# Reading an antibody interface with a site-specific integrase

The target is a site-specific integrase from Eubacteriales, possibly a single domain of it: MQLLNEYIEYIKSIRKLTENTVSSYFIDIKKYLTYIENKSINLFESTENDIISYIIELEKNNVSTATISRSISSIKSFYEYLFLNRYIESNISKNIKKPKIEKKRNRYFKFKRNRGFTRFS

The starting antibody Fv, with VH and VL each numbered sequentially: VH: EVQLVQSGAEVKKPGESLKISCKGSGYSFTSYNIGWVRQMPGKGLEWMGDINPKWGKIYYSEKFKVQVTISADKSISTAYLQWSSLKASDTAMYYCARVNNDESNRMDYWGQGTLVTVSS VL: DIVMTQTPLSLSVTPGQPASISCRSSQSVVSWSGKNWLHWYLQKPGQSPQLLIYEASNRFEGVPDRFSGSGSGTDFTLKISRVEAEDVGVYYCMQTVQIPFTFGQGTKVEIK

Modelled complex:
């Protein structure tokens, strides 16, 4: 939580993002950090595959394309912050692309109508 | 005016310890990292590592990780580079620089350098 | 580690003529935001390095407009449109997209 608050202050004060964007990014990163913690992943040793697995989990839970796209943007912004502040040696999220998700979601990821990934235990 | 003022030149013998300093002024010291760069005689520039003086977070180039210690005292706006046991191969010019770690990590302002000479 | 390779290593220029220095990285230096975290420094004789160009193409404050930077990804160029006597020294490129930060080996610029 202290790290999330540092990041939020950075995007507010240095990046000067709008209050709506800051609030959205807070929600997105909090959800992502909860996922990381539930998987017992050390954030500072996380990998590109850990991020991809989270995005797949969002797709499995029928999260909208717009929310997935925003989550990717906020995660990339967050990992850049981690790199700029020396928590990590490189930005592991730099190659992750915003997919054209609606066609893939309709074909391959309509398995459940559960909402939220907090039910992983 | 942003200034980084380093301690004076040092002449040392192998095995001696040394701590050199870099004092920042004209800006909020804790808002920027301080990085250290080595330049061996007649050679290019090598990034050694940097420190976030607000949190004390340090990152070393692997080449220098066990050879030097980087530290800071934010109460006096000063960063340090120190050796516990100098070698002749440590003879070099050492620069400190302010790192803009809010954007792109560029080193924008540099100290004047501290010449360290290690000889028998 | 990202290896930065400069060419040429030495350059002799007639006053008033242009000069061009190339920097190539072994890996992309593009950040998530699409910016090139590639910077150019000048070390004049007997002086500490000074920042000239940051993020490939932005002149640092106080840098004359005869200095310009260009390129993206792995290939970058610093140009001096009209070399002056005060421009002599060693020019370095530097990447900051990945730890450890690394410099090119330097390009010495002299006046003929």

All structures here are predicted, and every change in binding is computed from them rather than measured.

## 1. VH p.Asp50Ile / VL p.Ser33Arg

Q: VH Asp50, in CDR-H2, forms a salt bridge with target Arg86, and VL Ser33, in CDR-L1, grazes target Glu80. Any binding benefit from isoleucine and arginine, respectively?

A: None. The pair is a large predicted liability against the starting design, and no reliable pose emerges. Losing the salt bridge is a plausible cause, though the swaps cannot be judged separately.

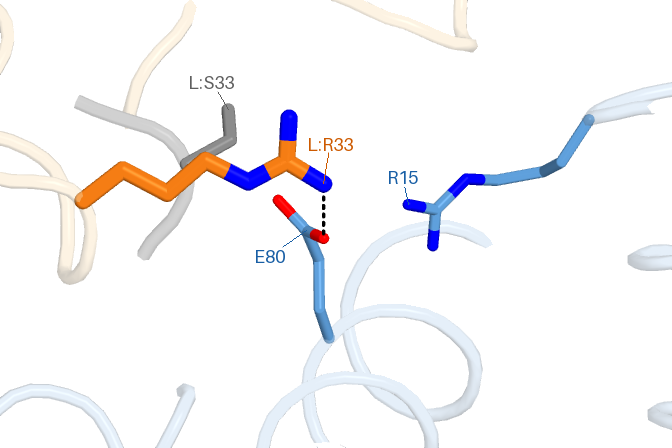
VL p.Ser33Arg near target Arg15 and Glu80, with the old side chain gray, the new one orange and target residues blue. In every panel, a dashed line is a polar contact in that particular model; the discussion ignores those that don't recur across predictions.

## 2. VH p.Asn105Arg

Q: VH Asn105, in CDR-H3, hydrogen-bonds to target Arg86. What's the likely effect of arginine here?

A: Likely a large loss in binding. The mutant cannot be placed confidently, perhaps because a long, positive side chain crowds and repels the target's arginine.

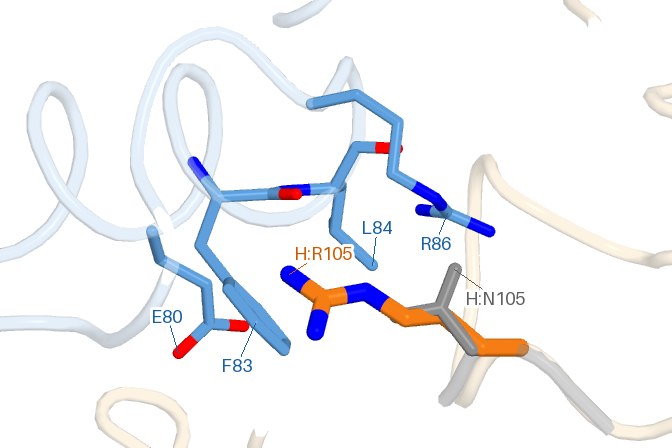
VH p.Asn105Arg overlaid on the earlier pose, with target Glu80, Phe83, Leu84 and Arg86.

## 3. VL p.Ser31Arg

Q: VL Ser31, in CDR-L1, lightly brushes target Glu80. Give a verdict on arginine: tighter, looser, or same binding?

A: Much looser, the prediction says, with no trustworthy pose. Opposite charges look attractive, but arginine may need more room than this spot offers.

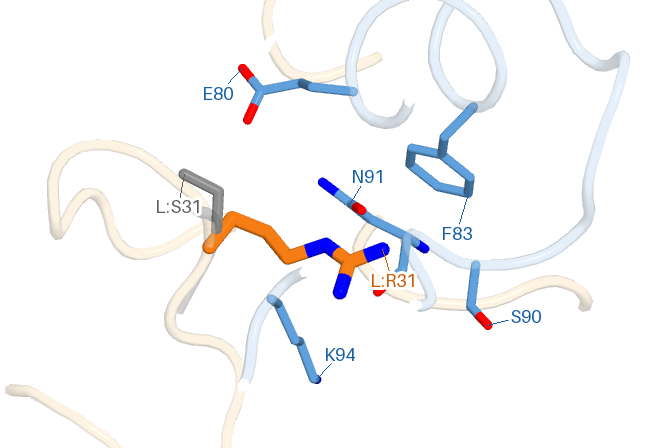
VL p.Ser31Arg overlaid on the earlier pose, with target Glu80, Phe83, Asn91 and Lys94.

## 4. VH p.Tyr59Asp

Q: VH Tyr59, in CDR-H2, rests against target Arg86 and Glu89 and hydrogen-bonds to the latter. At your best estimate, does aspartate strengthen, weaken or preserve binding?

A: Weakens, by this estimate. The pose is uncertain, but the swap presumably sacrifices the ring's packing and puts negative charge beside target Glu89.

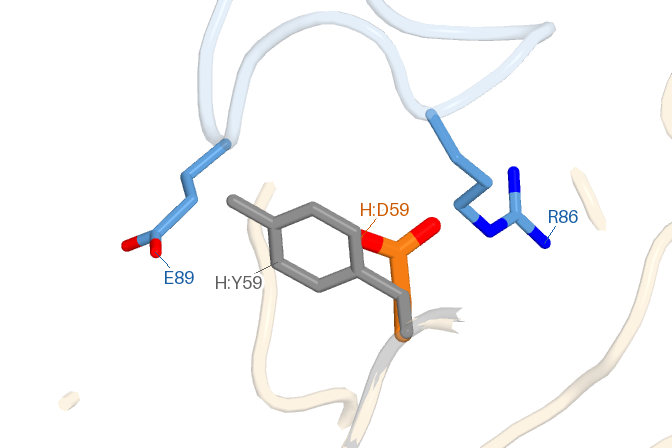
VH p.Tyr59Asp overlaid on the earlier pose, with target Arg86 and Glu89.

## 5. VH p.Asn101Ser

Q: VH Asn101, in CDR-H3, only skims target Leu84, Asn85 and Arg86. Any binding benefit from serine?

A: None. It's a major liability in the prediction, leaving no dependable pose. Such faint contacts don't explain the loss; asparagine may help shape the loop.

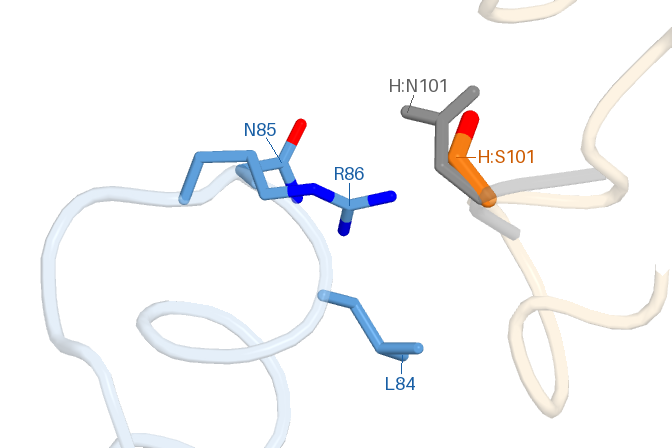
VH p.Asn101Ser with target Leu84, Asn85 and Arg86.

## 6. VH p.Asp50Trp

Q: VH Asp50 pairs its negative charge with target Arg86. What's the likely effect of tryptophan?

A: Likely a steep loss in binding, and the complex has no convincing arrangement. Aromatic rings can stack on arginine, but this site seems to need the small acid.

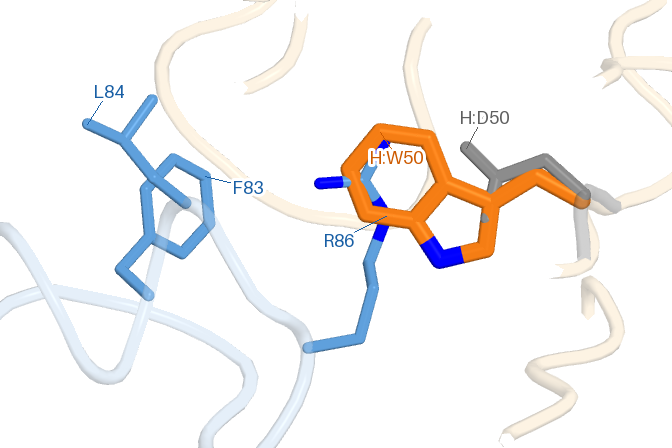
VH p.Asp50Trp overlaid on the earlier pose, with target Phe83, Leu84 and Arg86.

## 7. VH p.Trp55Arg

Q: VH Trp55, in CDR-H2, just reaches target Glu6. Your verdict on arginine: tighter, looser, or same?

A: Tighter, as modelled, and this mutant replaces the start as the current lead. VH Arg55 hydrogen-bonds to the backbone of target Asn85 and lies against target Tyr87. VH Tyr59 gains contact with target Ile88, while VL Ile99 loses its backbone bond to target Glu89. Arginine's flexible stem and hydrogen-donating tip probably suit this target loop better than a rigid ring.

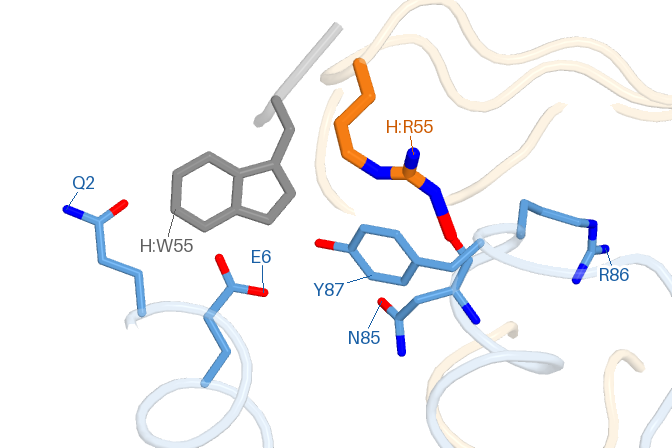
VH p.Trp55Arg with target Glu6, Asn85, Arg86 and Tyr87.

## 8. VH p.Asn33Val

Q: VH Asn33, in CDR-H1, makes only marginal contact with target Arg86. Would you estimate that valine strengthens, weakens or preserves binding?

A: Strengthens it greatly, by this estimate, so the swap joins the current lead. VH Val33 nestles against target Arg86. VH Asn52 now does too and bonds to target Asn85's backbone, while VH Asn101 bonds to target Leu84's backbone. A compact nonpolar side chain may seat the arginine and let neighboring loops settle.

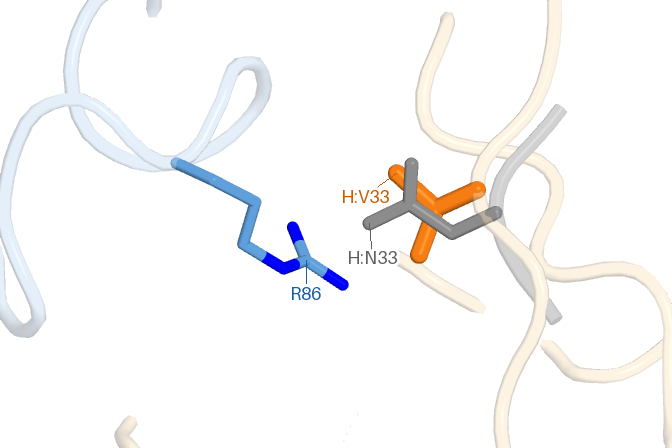
VH p.Asn33Val with target Arg86.

## 9. VL p.Ser28Tyr

Q: VL Ser28, in CDR-L1, hydrogen-bonds through its backbone to target Lys94. Any binding benefit from tyrosine?

A: No predicted benefit, no real harm; the current lead stays. Tyrosine finds no lasting target contact, while VL Trp32 gains a hydrogen bond to target Glu80. The changes may offset each other, or this position may matter little.

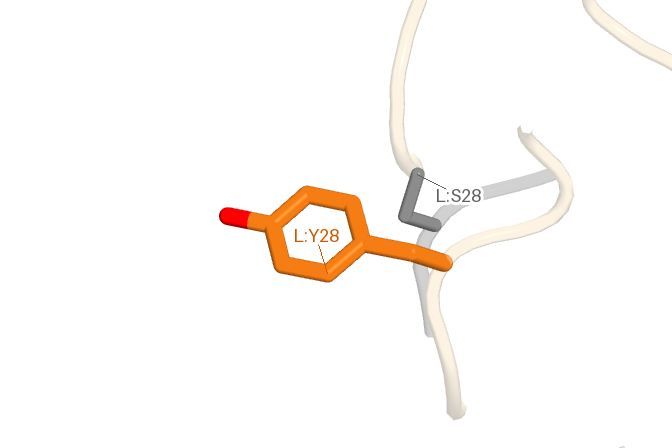
VL p.Ser28Tyr, with no target residue near enough to draw.

## 10. VH p.Asp50Tyr

Q: VH Asp50 now presses against target Arg86 as well as forming the salt bridge. What's the likely effect of tyrosine?

A: Likely a large loss in binding, with no credible pose. Like isoleucine and tryptophan, tyrosine is larger and uncharged, which suggests that aspartate's charge, size or both matter.

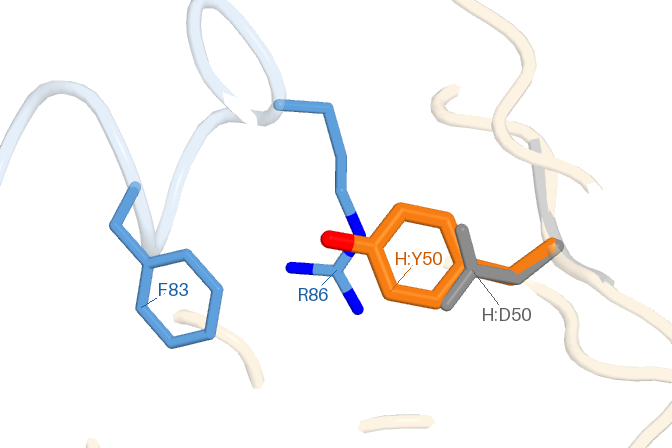
VH p.Asp50Tyr overlaid on the earlier pose, with target Phe83 and Arg86.

## 11. VL p.Ser31His

Q: VL Ser31 still only grazes target Glu80. Give a verdict on histidine: tighter, looser, or same?

A: Far looser, by prediction. Histidine contacts and hydrogen-bonds to target Glu80, and VL Phe101 meets target Arg86, but VL Trp32 loses its backbone bond to that glutamate. As with arginine, extra bulk may displace CDR-L1, so new contacts need not mean a better design.

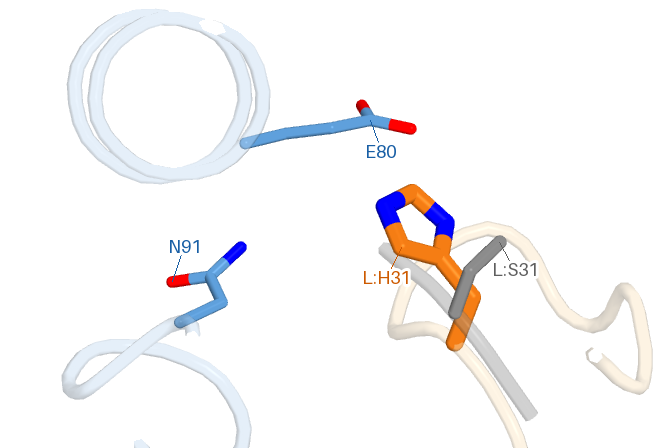
VL p.Ser31His with target Glu80 and Asn91.

## 12. VH p.Asn105Gly / VL p.Ser28Asp

Q: VH Asn105 hydrogen-bonds to target Arg86, and VL Ser28's backbone to target Lys94. Do glycine and aspartate, respectively, strengthen, weaken or preserve binding?

A: They weaken it, by this estimate. VL Asp28 forms a salt bridge with target Lys94, but VH Gly105 merely brushes target Leu84. Among other shifts, VH Asn101 trades its bond to target Leu84's backbone for one to target Asn85, and VL Trp32's backbone releases target Glu80. Losing asparagine's hold on the arginine may outweigh the new bridge, though neither swap is tested alone.

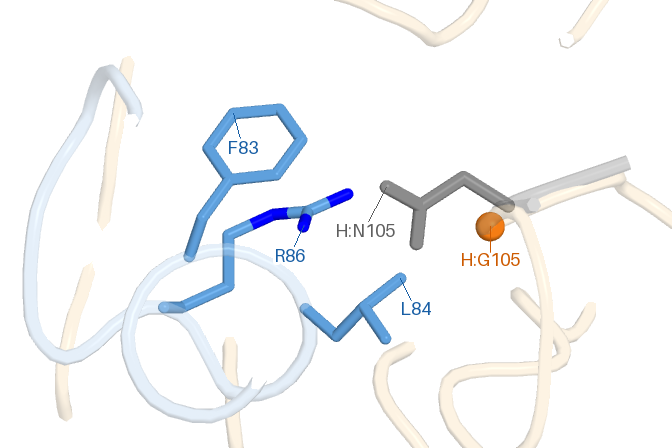
VH p.Asn105Gly with target Phe83, Leu84 and Arg86.

## 13. VH p.Asn101Phe

Q: In the current lead, VH Asn101 hydrogen-bonds to target Leu84's backbone. Any binding benefit from phenylalanine?

A: None. It's a severe predicted liability. The ring leans on target Leu84 and Asn85, and VH Tyr59 gains a bond to target Arg86's backbone, but asparagine's bond is gone. Since serine also fares badly, the position probably needs asparagine's particular reach and polarity.

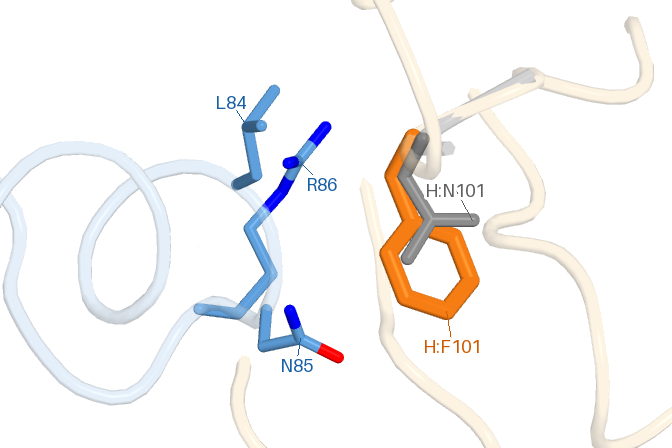
VH p.Asn101Phe with target Leu84, Asn85 and Arg86.

## 14. VH p.Val33His

Q: VH Val33 sits against target Arg86. What's the likely effect of histidine?

A: Likely a loss in binding. Histidine touches target Asn85 and Arg86, but VH Asn52 and Lys57 lose their packing against that arginine, and VH Asn52 no longer bonds to target Asn85's backbone. Like the original asparagine, histidine may be too polar or poorly shaped for this space.

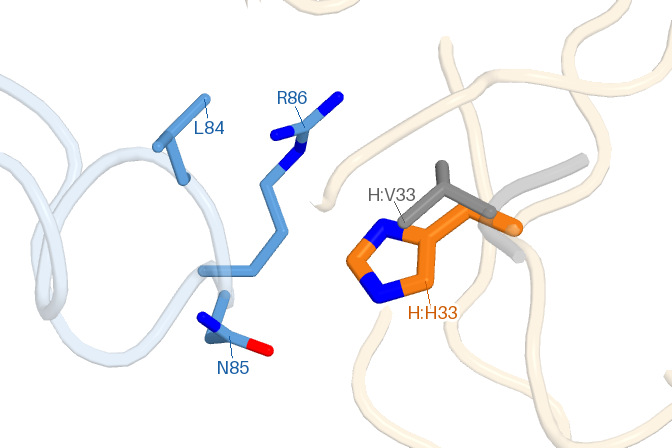
VH p.Val33His with target Leu84, Asn85 and Arg86.

## 15. VH p.Tyr59Phe

Q: VH Tyr59 now lies along target Arg86, Ile88 and Glu89 and hydrogen-bonds to target Tyr87's backbone. Your verdict on phenylalanine: tighter, looser, or same?

A: Tighter, as computed, and the current lead takes the swap. Phenylalanine keeps those packing partners and rests against target Tyr87 without the hydrogen bond. Read alongside the aspartate mutant, this suggests that the ring matters and the hydroxyl is dispensable.

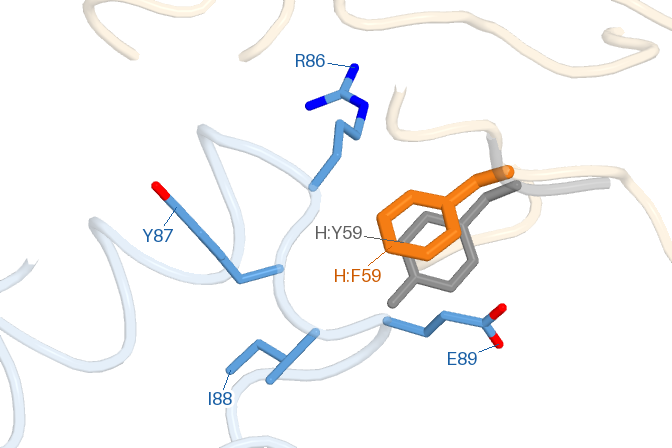
VH p.Tyr59Phe with target Arg86, Tyr87, Ile88 and Glu89.

## 16. VH p.Asn52Ser / VL p.Trp32Ser

Q: VH Asn52, in CDR-H2, bonds to target Asn85's backbone and contacts target Arg86. VL Trp32, in CDR-L1, covers target Ser73, Lys76 and Ser77, its backbone bonding to target Glu80. Does serine at both positions strengthen, weaken or preserve binding?

A: Strengthens, by this estimate, and both swaps are kept. VH Ser52 hardly reaches target Arg86, but VH Arg55 picks up packing and a backbone bond with target Asn85. VL Ser32 retains the backbone bond, contacts target Lys76 and Glu80, and hydrogen-bonds to target Asn91. VL Ser31 also gains a bond to target Glu80. Smaller side chains may let the loops fit closer, though neither swap can take sole credit.

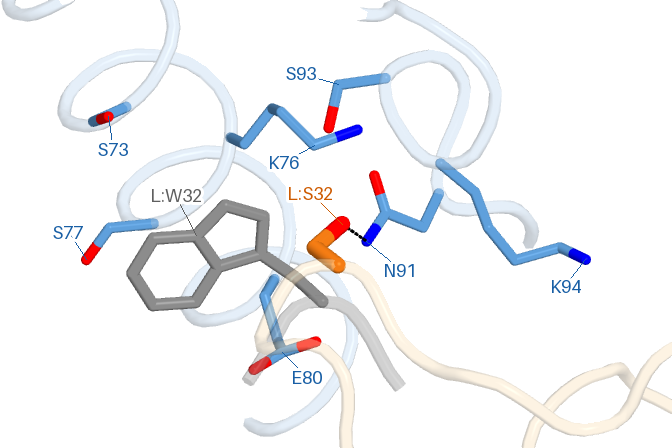
VL p.Trp32Ser with target Ser73, Lys76, Ser77, Glu80 and Asn91.

## What this target wants

Mutant 16 is the best overall, predicted to bind far better than the start. It carries VH p.Asn33Val / p.Asn52Ser / p.Trp55Arg / p.Tyr59Phe and VL p.Trp32Ser.

Its sequence: VH: EVQLVQSGAEVKKPGESLKISCKGSGYSFTSYVIGWVRQMPGKGLEWMGDISPKRGKIFYSEKFKVQVTISADKSISTAYLQWSSLKASDTAMYYCARVNNDESNRMDYWGQGTLVTVSS VL: DIVMTQTPLSLSVTPGQPASISCRSSQSVVSSSGKNWLHWYLQKPGQSPQLLIYEASNRFEGVPDRFSGSGSGTDFTLKISRVEAEDVGVYYCMQTVQIPFTFGQGTKVEIK

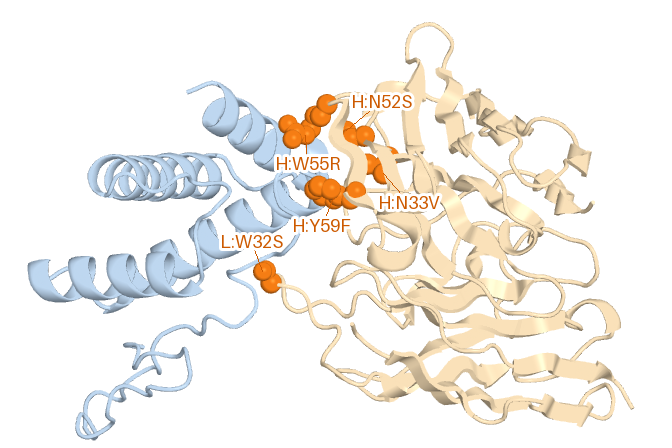
The final complex, with the target pale blue, the binder pale orange and side chains that differ from the start as orange spheres.

The predictions favor surrounding target Arg86 with a small acid at VH 50, a compact nonpolar residue at VH 33, asparagine at VH 105 and a plain aromatic ring at VH 59. Nearby, they favor asparagine at VH 101 and arginine at VH 55, which hydrogen-bond to the target backbone at Leu84 and Asn85, respectively.

Around target Glu80, they favor small polar residues, with serines at VL 31 to 33 supplying hydrogen bonds. Other modelled contacts go untested by swaps, including VL Trp37 and Ile99 against target Phe83, and the salt bridge from VH Glu103 to target Arg15.

The predictions disfavor uncharged bulk at VH 50, arginine at VH 105, aspartate at VH 59, histidine at VH 33, serine or phenylalanine at VH 101, and large side chains at VL 31.